The target is a bacterial transcriptional regulator of the Lrp/AsnC family.

Target sequence: MDAVDRHILRLLQADGRRTNVDIAREVGLTPSPCLRRIRSLEERGFISGYSAVLNPVLLRRNLVINVEVELADQRRETMAAFEDAVLALDDVQACYLISGEADYLLTVAVADLDAYHKVFSEKLGELPGVTSIKSLITMKAVKEGRTLPV

Starting nanobody, numbered sequentially along the chain: QVQLVESGGGLAQAGGSLRLSCAASGRTDSINMMAWFRQPPGKEREFVAAGRLRSGKKYYADSVKGRFTISRDNAKNTVYLQMNSLKPEDTAVYYCAARVIDLGPNFSIKLYWGQGTQVTVSS

The two are predicted to dock like this:
Amino acid sequence: MDAVDRHILRLLQADGRRTNVDIAREVGLTPSPCLRRIRSLEERGFISGYSAVLNPVLLRRNLVINVEVELADQRRETMAAFEDAVLALDDVQACYLISGEADYLLTVAVADLDAYHKVFSEKLGELPGVTSIKSLITMKAVKEGRTLPV
Amino acid sequence: QVQLVESGGGLAQAGGSLRLSCAASGRTDSINMMAWFRQPPGKEREFVAAGRLRSGKKYYADSVKGRFTISRDNAKNTVYLQMNSLKPEDTAVYYCAARVIDLGPNFSIKLYWGQGTQVTVSS
């Protein structure tokens, strides 16, 4: 991956709907070789996909809670049951098996604490194998990265 | 704060039965699950059985399914473990646990433990 490819990636990461003609002009190529480079980046997996960036406030997903979870044990069966159950919960945006005192770190997105109360009591509290939950409510989002340095 | 007192442990022969009791007191309105754990000699504490108070759903470790039954008396805040077809491998200190849910402002779950009761199964 050369400097031209890296420039293409930066442009697309900033605006994924940028036209091939505009990208080509920015990187000093004509449209045909620019398109070949973009398709090569896609085929090689440097570009894994394209998606819309959604507004969390308008979708009522603006409150982020990080949730530390401990399980009864770390047996394969226990972890698999927990992981399968979490995958079915739409309110959970991320679930990481982590090193440390907690076993998992979840990210939950809801509208407000009333909504979280329901998710916590009805869904998180029903997860199999859970012995401890600690909710870390986001007071302020100081930095939320959606880009990679290229 | 929740206090848990176990009773009913003792000596049994292989194939026999024992019934454990666990009485909960204190702030019991925050308990959403009662459970039994055990610690065999020289081993780590392991899950045995649990019952959710609201739904009544019950869970058992594979090693005790079909032999042990968890039940409870809501009026007395007491949970029971009926242990049938006992094996020497069931020898352990049995602990009652209460899962306490805090619905705000901290939104947390935590286990409280009893002192334990010894169960010994001779061959």

All structures and binding outcomes described here are computed predictions, and none has been measured.

With I101M in CDR3, the nanobody is predicted to grip the target better than the starting design does. The original isoleucine rests against target F120, an aromatic residue on a helix. Methionine keeps that contact and extends along the helix to S121 and G125. It is similarly hydrophobic but longer, unbranched and more flexible, which probably lets it lie over the shallow surface that these small residues leave. The variant becomes the running best.

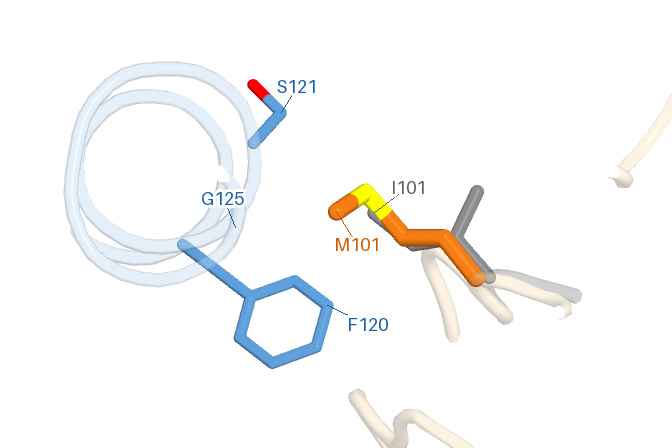
Close-up of I101M with target F120, S121 and G125, showing the old side chain in gray, the new one in orange and the target's residues in blue. These views use one predicted model apiece and draw its polar contacts as dashes; the text goes by what most predictions agree on, which may be fewer bonds.

The neighbouring mutation D102T leaves predicted affinity about level with the running best. The aspartate only grazes target F120, as does the threonine that replaces it. Nearby, binder M101 loses its contact with target G125 and binder L103 its contact with target S121, at no evident cost. The negative charge at position 102 thus seems to contribute little, and the mutation is not carried forward.

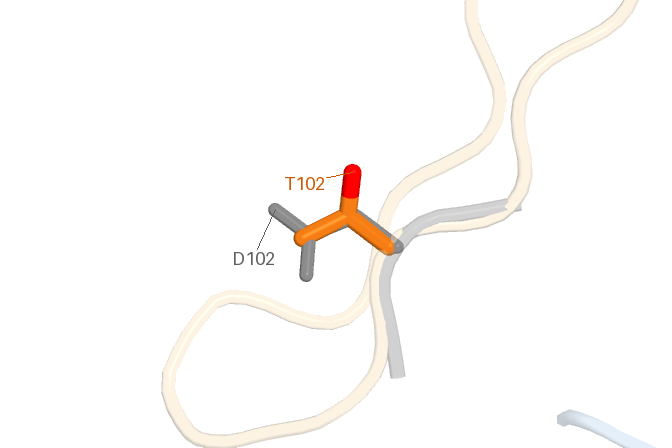
Close-up of D102T, with no target residue near enough to be drawn.

Introducing S108E, also in CDR3, is expected to leave binding essentially intact. Serine and glutamate both make only marginal contact with target F120 and I133, hydrophobic residues that offer a carboxylate no partner. The adjacent binder residue I109 gains a contact with target F120, but the overall result does not move, and S108 stays.

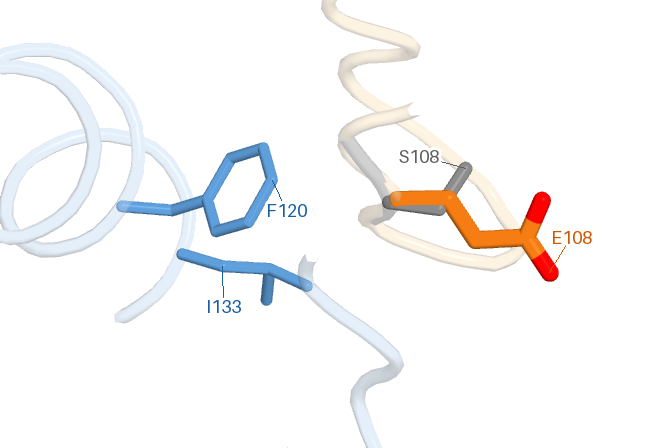
Close-up of S108E with target F120 and I133.

Following R52Y in CDR2, the modelled complex shows improved binding. The arginine forms a salt bridge with target E126, at the end of the helix. Tyrosine gives this up, packing against E126 instead and hydrogen bonding to the backbone of target L127 in the loop that follows. Other binder residues also engage: N32 in CDR1 forms a hydrogen bond to the backbone of target G125, and R54 in CDR2 both packs against target E122 and forms a salt bridge with it. A rigid ring with a polar tip may seat this part of the nanobody better than a flexible arginine, although the gain cannot be divided between the tyrosine's own contacts and those that accompany it. R52Y joins I101M in the running best.

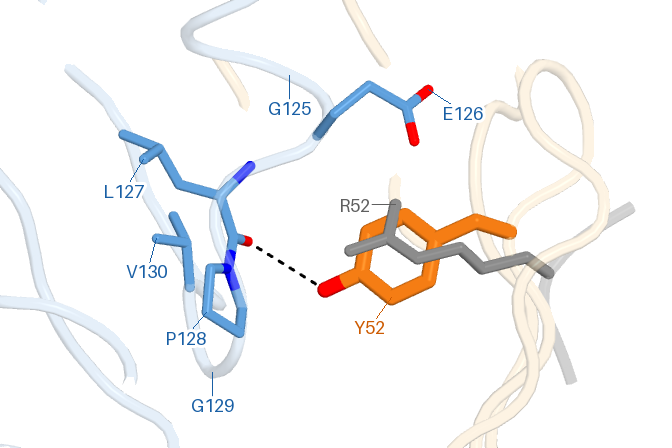
Close-up of R52Y with the target segment from G125 to V130.

With L111Q, toward the end of CDR3, the nanobody is predicted to hold the target less well. Leucine lies against T131, on a strand of the target. Glutamine still does so, and its backbone now hydrogen bonds to that of T131, but binder R99 loses its packing against the same threonine. A plausible reading is that this spot prefers a nonpolar side chain, and that the added backbone bond does not make up for a polar amide and looser packing nearby. L111 is retained.

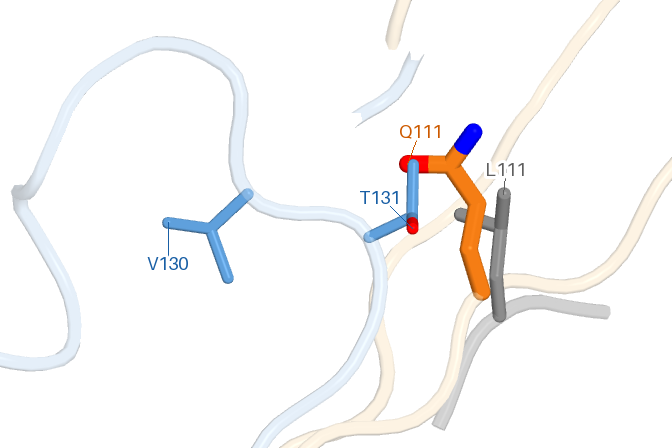
Close-up of L111Q with target V130 and T131.

Predicted affinity is largely unchanged by F107I in CDR3. The phenylalanine does two jobs: its ring sits against target Y116, H117 and F120 on the helix and I137 on the strand, while its backbone hydrogen bonds to target S135. Isoleucine preserves the helix contacts and the hydrogen bonds, and packs against S135 in place of I137. An aromatic ring therefore appears dispensable when another hydrophobic group takes its place. The running best keeps F107.

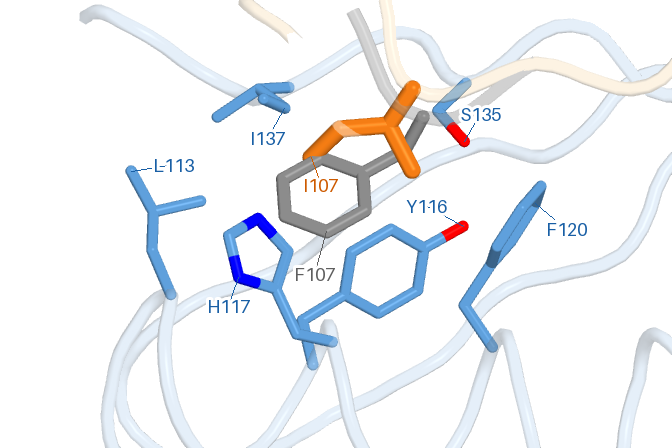
Close-up of F107I with target L113, Y116, H117, F120, S135 and I137.

Introducing F107R at the same position sharply lowers predicted binding. The variant cannot be placed on the target with confidence, so the arginine has no reliable contacts to compare with those of phenylalanine. The likely difficulty is that a charged group, which is costly to strip of water, is brought into a largely aromatic and aliphatic patch. Taken with the isoleucine variant, this suggests that nonpolar character matters more here than exact shape. The mutation is discarded.

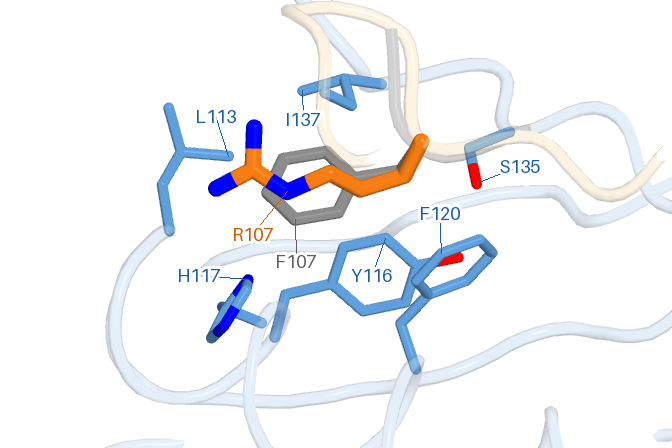
Close-up of F107R with target L113, Y116, H117, F120, S135 and I137.

Following S108L, the complex shows much the same computed binding as the running best. Whereas serine just brushes target F120 and I133, leucine packs against target K134. Side chains alternate between the faces of a strand, so position 108 probably points away from the hydrophobic surface used by its neighbours. That would explain why neither glutamate nor leucine makes a clear difference, and the serine is again kept.

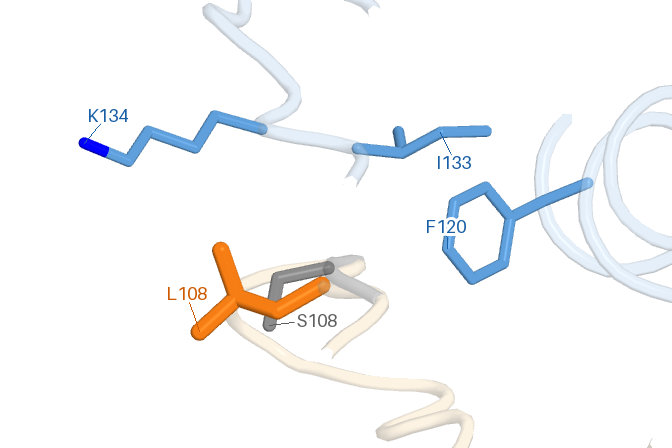
Close-up of S108L with target F120, I133 and K134.

With R99T, near the start of CDR3, the nanobody is predicted to grip the target far better. The arginine hydrogen bonds to the backbone of target G125 and V130 and packs against T131, whereas threonine retains only the packing. The contacts alone do not explain so large a gain. One possibility is that confining a long, charged side chain at the interface costs more than its hydrogen bonds return, while a compact threonine lets the surfaces settle together. R99T is carried forward with I101M and R52Y in the new running best.

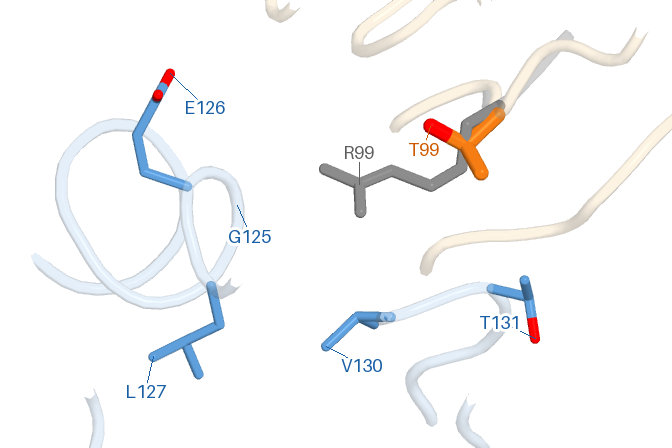
Close-up of R99T with target G125, E126, L127, V130 and T131.

Predicted affinity falls far below that of the running best with I109F in CDR3. The isoleucine packs against target F120, S132 and I133, and its backbone hydrogen bonds to S132 and to the backbone of I133, pairing CDR3 with the target strand. Phenylalanine keeps all of these and also reaches target G125, V130 and T131. Since no contact is lost, the explanation is uncertain, but the ring may be too bulky for the space between helix and strand, in which case the added contacts reflect crowding. I109 remains.

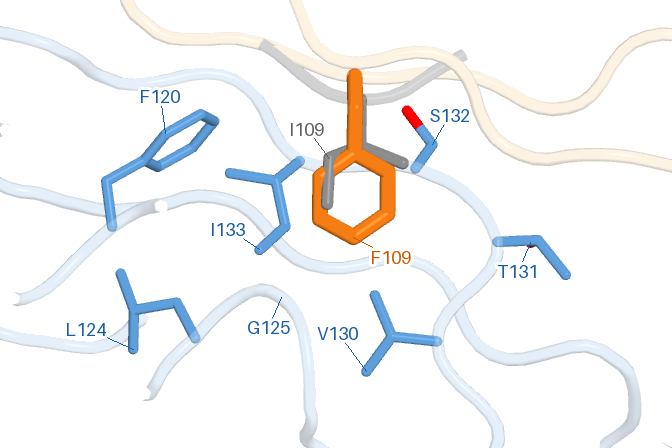
Close-up of I109F with target F120, L124, G125 and the stretch from V130 to I133.

Introducing F107V is expected to leave binding roughly where it is. Valine still meets target Y116, H117 and F120 and keeps the backbone hydrogen bonds to S135, though it no longer reaches I137. Binder L103 also loses its contact with target S121, and binder I109 its packing against target S132. That even a small aliphatic residue serves where arginine does not supports the inference that position 107 chiefly needs to be hydrophobic. With no gain, the mutation is not adopted.

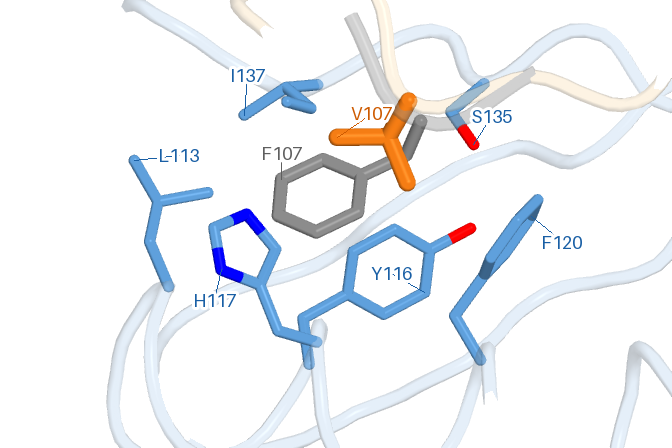
Close-up of F107V with target L113, Y116, H117, F120, S135 and I137.

Following D102E, modelled binding is essentially unchanged. Glutamate carries the same charge on a longer side chain, yet it makes no more than the aspartate's glancing contact with target F120, and binder L103 slips away from target S121. As with threonine, the result suggests that position 102 lies at the margin of the interface. The running best keeps D102.

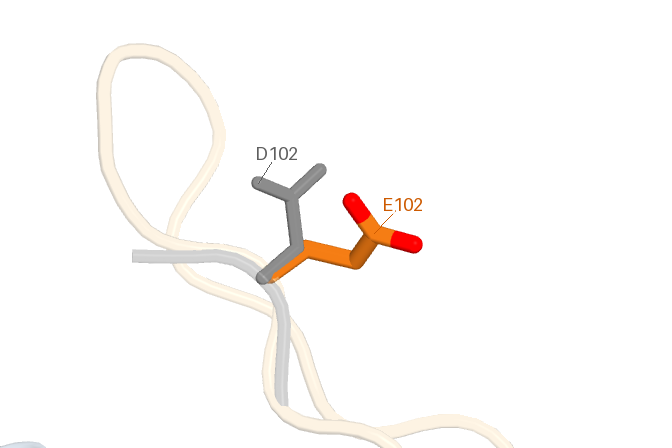
Close-up of D102E, for which no target residue is close enough to be drawn.

With Y52M, the nanobody is predicted to bind far more weakly, and no dependable model of the complex emerges. Methionine has neither the flat ring that tyrosine can lay against target E126 nor a hydroxyl to offer the backbone of L127. Arginine, which pairs with E126, does support a bound model in the earlier designs, so this position may need a polar interaction with the target, with tyrosine adding a rigid packing surface. Y52 is retained.

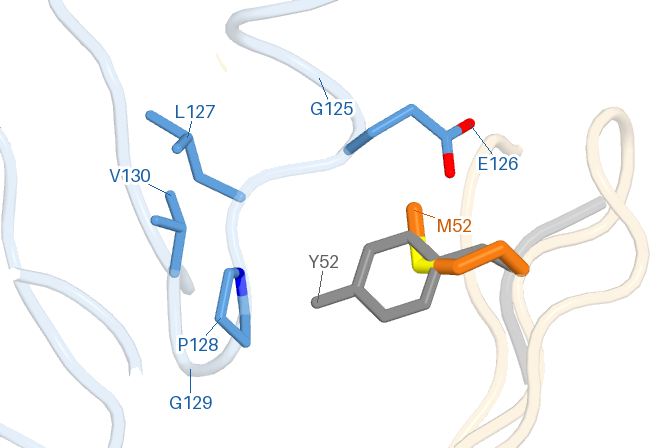
Close-up of Y52M, with the variant laid onto the earlier design's pose, beside target G125 to V130.

Computed affinity drops steeply with N32R in CDR1. The asparagine forms the hydrogen bond to the backbone of target G125 that appeared along with R52Y. Arginine loses this bond and makes only faint contact with target S121. A short amide seems well matched to the distance to the glycine backbone, whereas the longer, charged side chain probably overshoots and finds no substitute partner. The mutation is rejected.

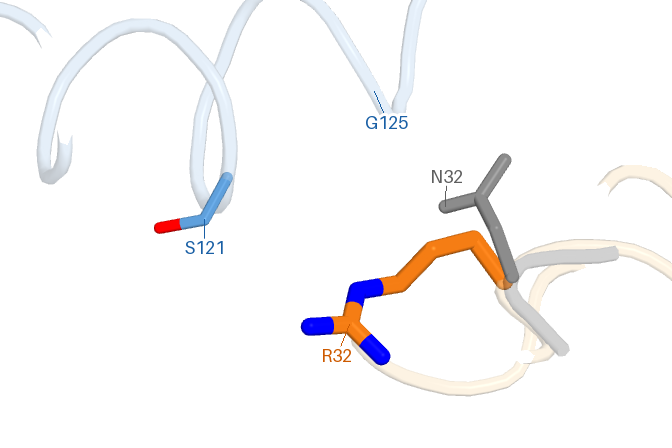
Close-up of N32R with target S121 and G125.

Introducing I109P greatly lowers predicted binding, leaving no credible placement of the nanobody on the target. Proline lacks the backbone amide hydrogen used in strand pairing, and its ring restricts the shape of the chain. It would therefore be expected to disrupt the isoleucine's hydrogen bonding with target S132 and I133, as well as its packing against F120. Alongside the phenylalanine variant, this suggests that both side-chain size and backbone geometry are constrained here, and I109 is kept.

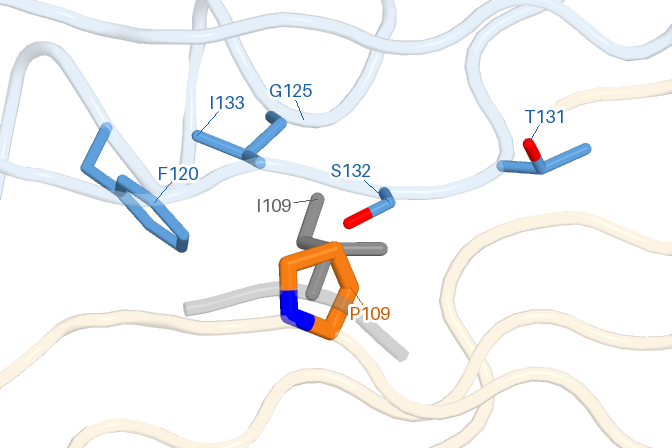
Close-up of I109P with target F120, G125, T131, S132 and I133.

Following K58T in CDR2, the complex shows about the same predicted binding. Neither the lysine nor the threonine makes any lasting contact with the target, so shortening the side chain and removing its charge has little to act on. The running best is unchanged.

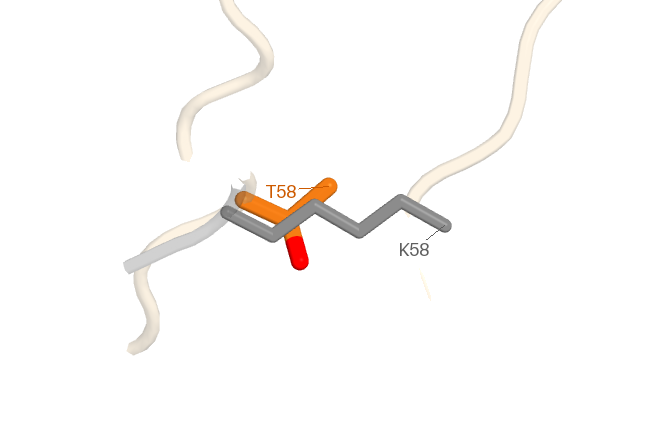
Close-up of K58T, with no target residue near enough to be shown.

The best design overall combines I101M, R52Y and R99T. It is predicted to bind far better than the starting nanobody, and its interface is modelled with confidence.

Final sequence: QVQLVESGGGLAQAGGSLRLSCAASGRTDSINMMAWFRQPPGKEREFVAAGYLRSGKKYYADSVKGRFTISRDNAKNTVYLQMNSLKPEDTAVYYCAATVMDLGPNFSIKLYWGQGTQVTVSS

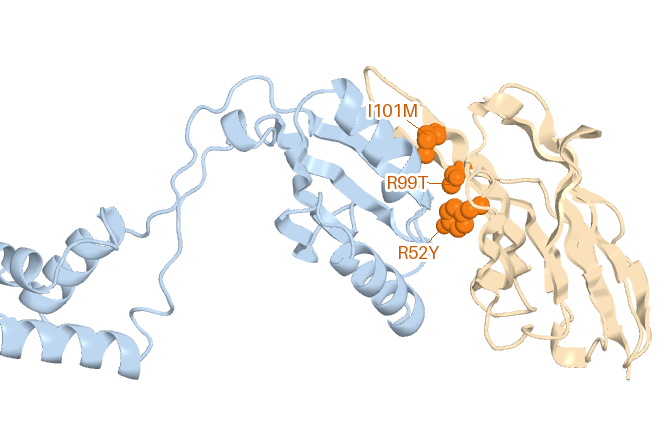
The whole final complex, with the target in pale blue, the binder in pale orange and the side chains that differ from the start as orange spheres.

Against this target, the predictions favor a CDR3 that pairs its backbone with the strand around S132, I133 and S135 while laying hydrophobic side chains on the helix around Y116, H117 and F120. On the binder, position 107 accepts phenylalanine, isoleucine or valine, and position 109 does best with isoleucine among the residues tried. Methionine at 101 covers the helix alongside L103, which is not itself varied, while leucine at 111 and a compact threonine at 99 suit target T131. At the end of the helix, the predictions favor well-placed polar groups: binder Y52 at target E126 and L127, binder N32 at the backbone of target G125, and binder R54, also untested, opposite target E122. Binder positions 58, 102 and 108 tolerate the changes tried but gain nothing from them.

The choices to avoid, by the same predictions, are arginine at binder positions 32, 99 and 107, a bulky ring or proline at 109, glutamine at 111, and methionine or the original arginine in place of tyrosine at 52. Throughout, a side chain whose size and polarity fit its site is favored over one that merely adds contacts.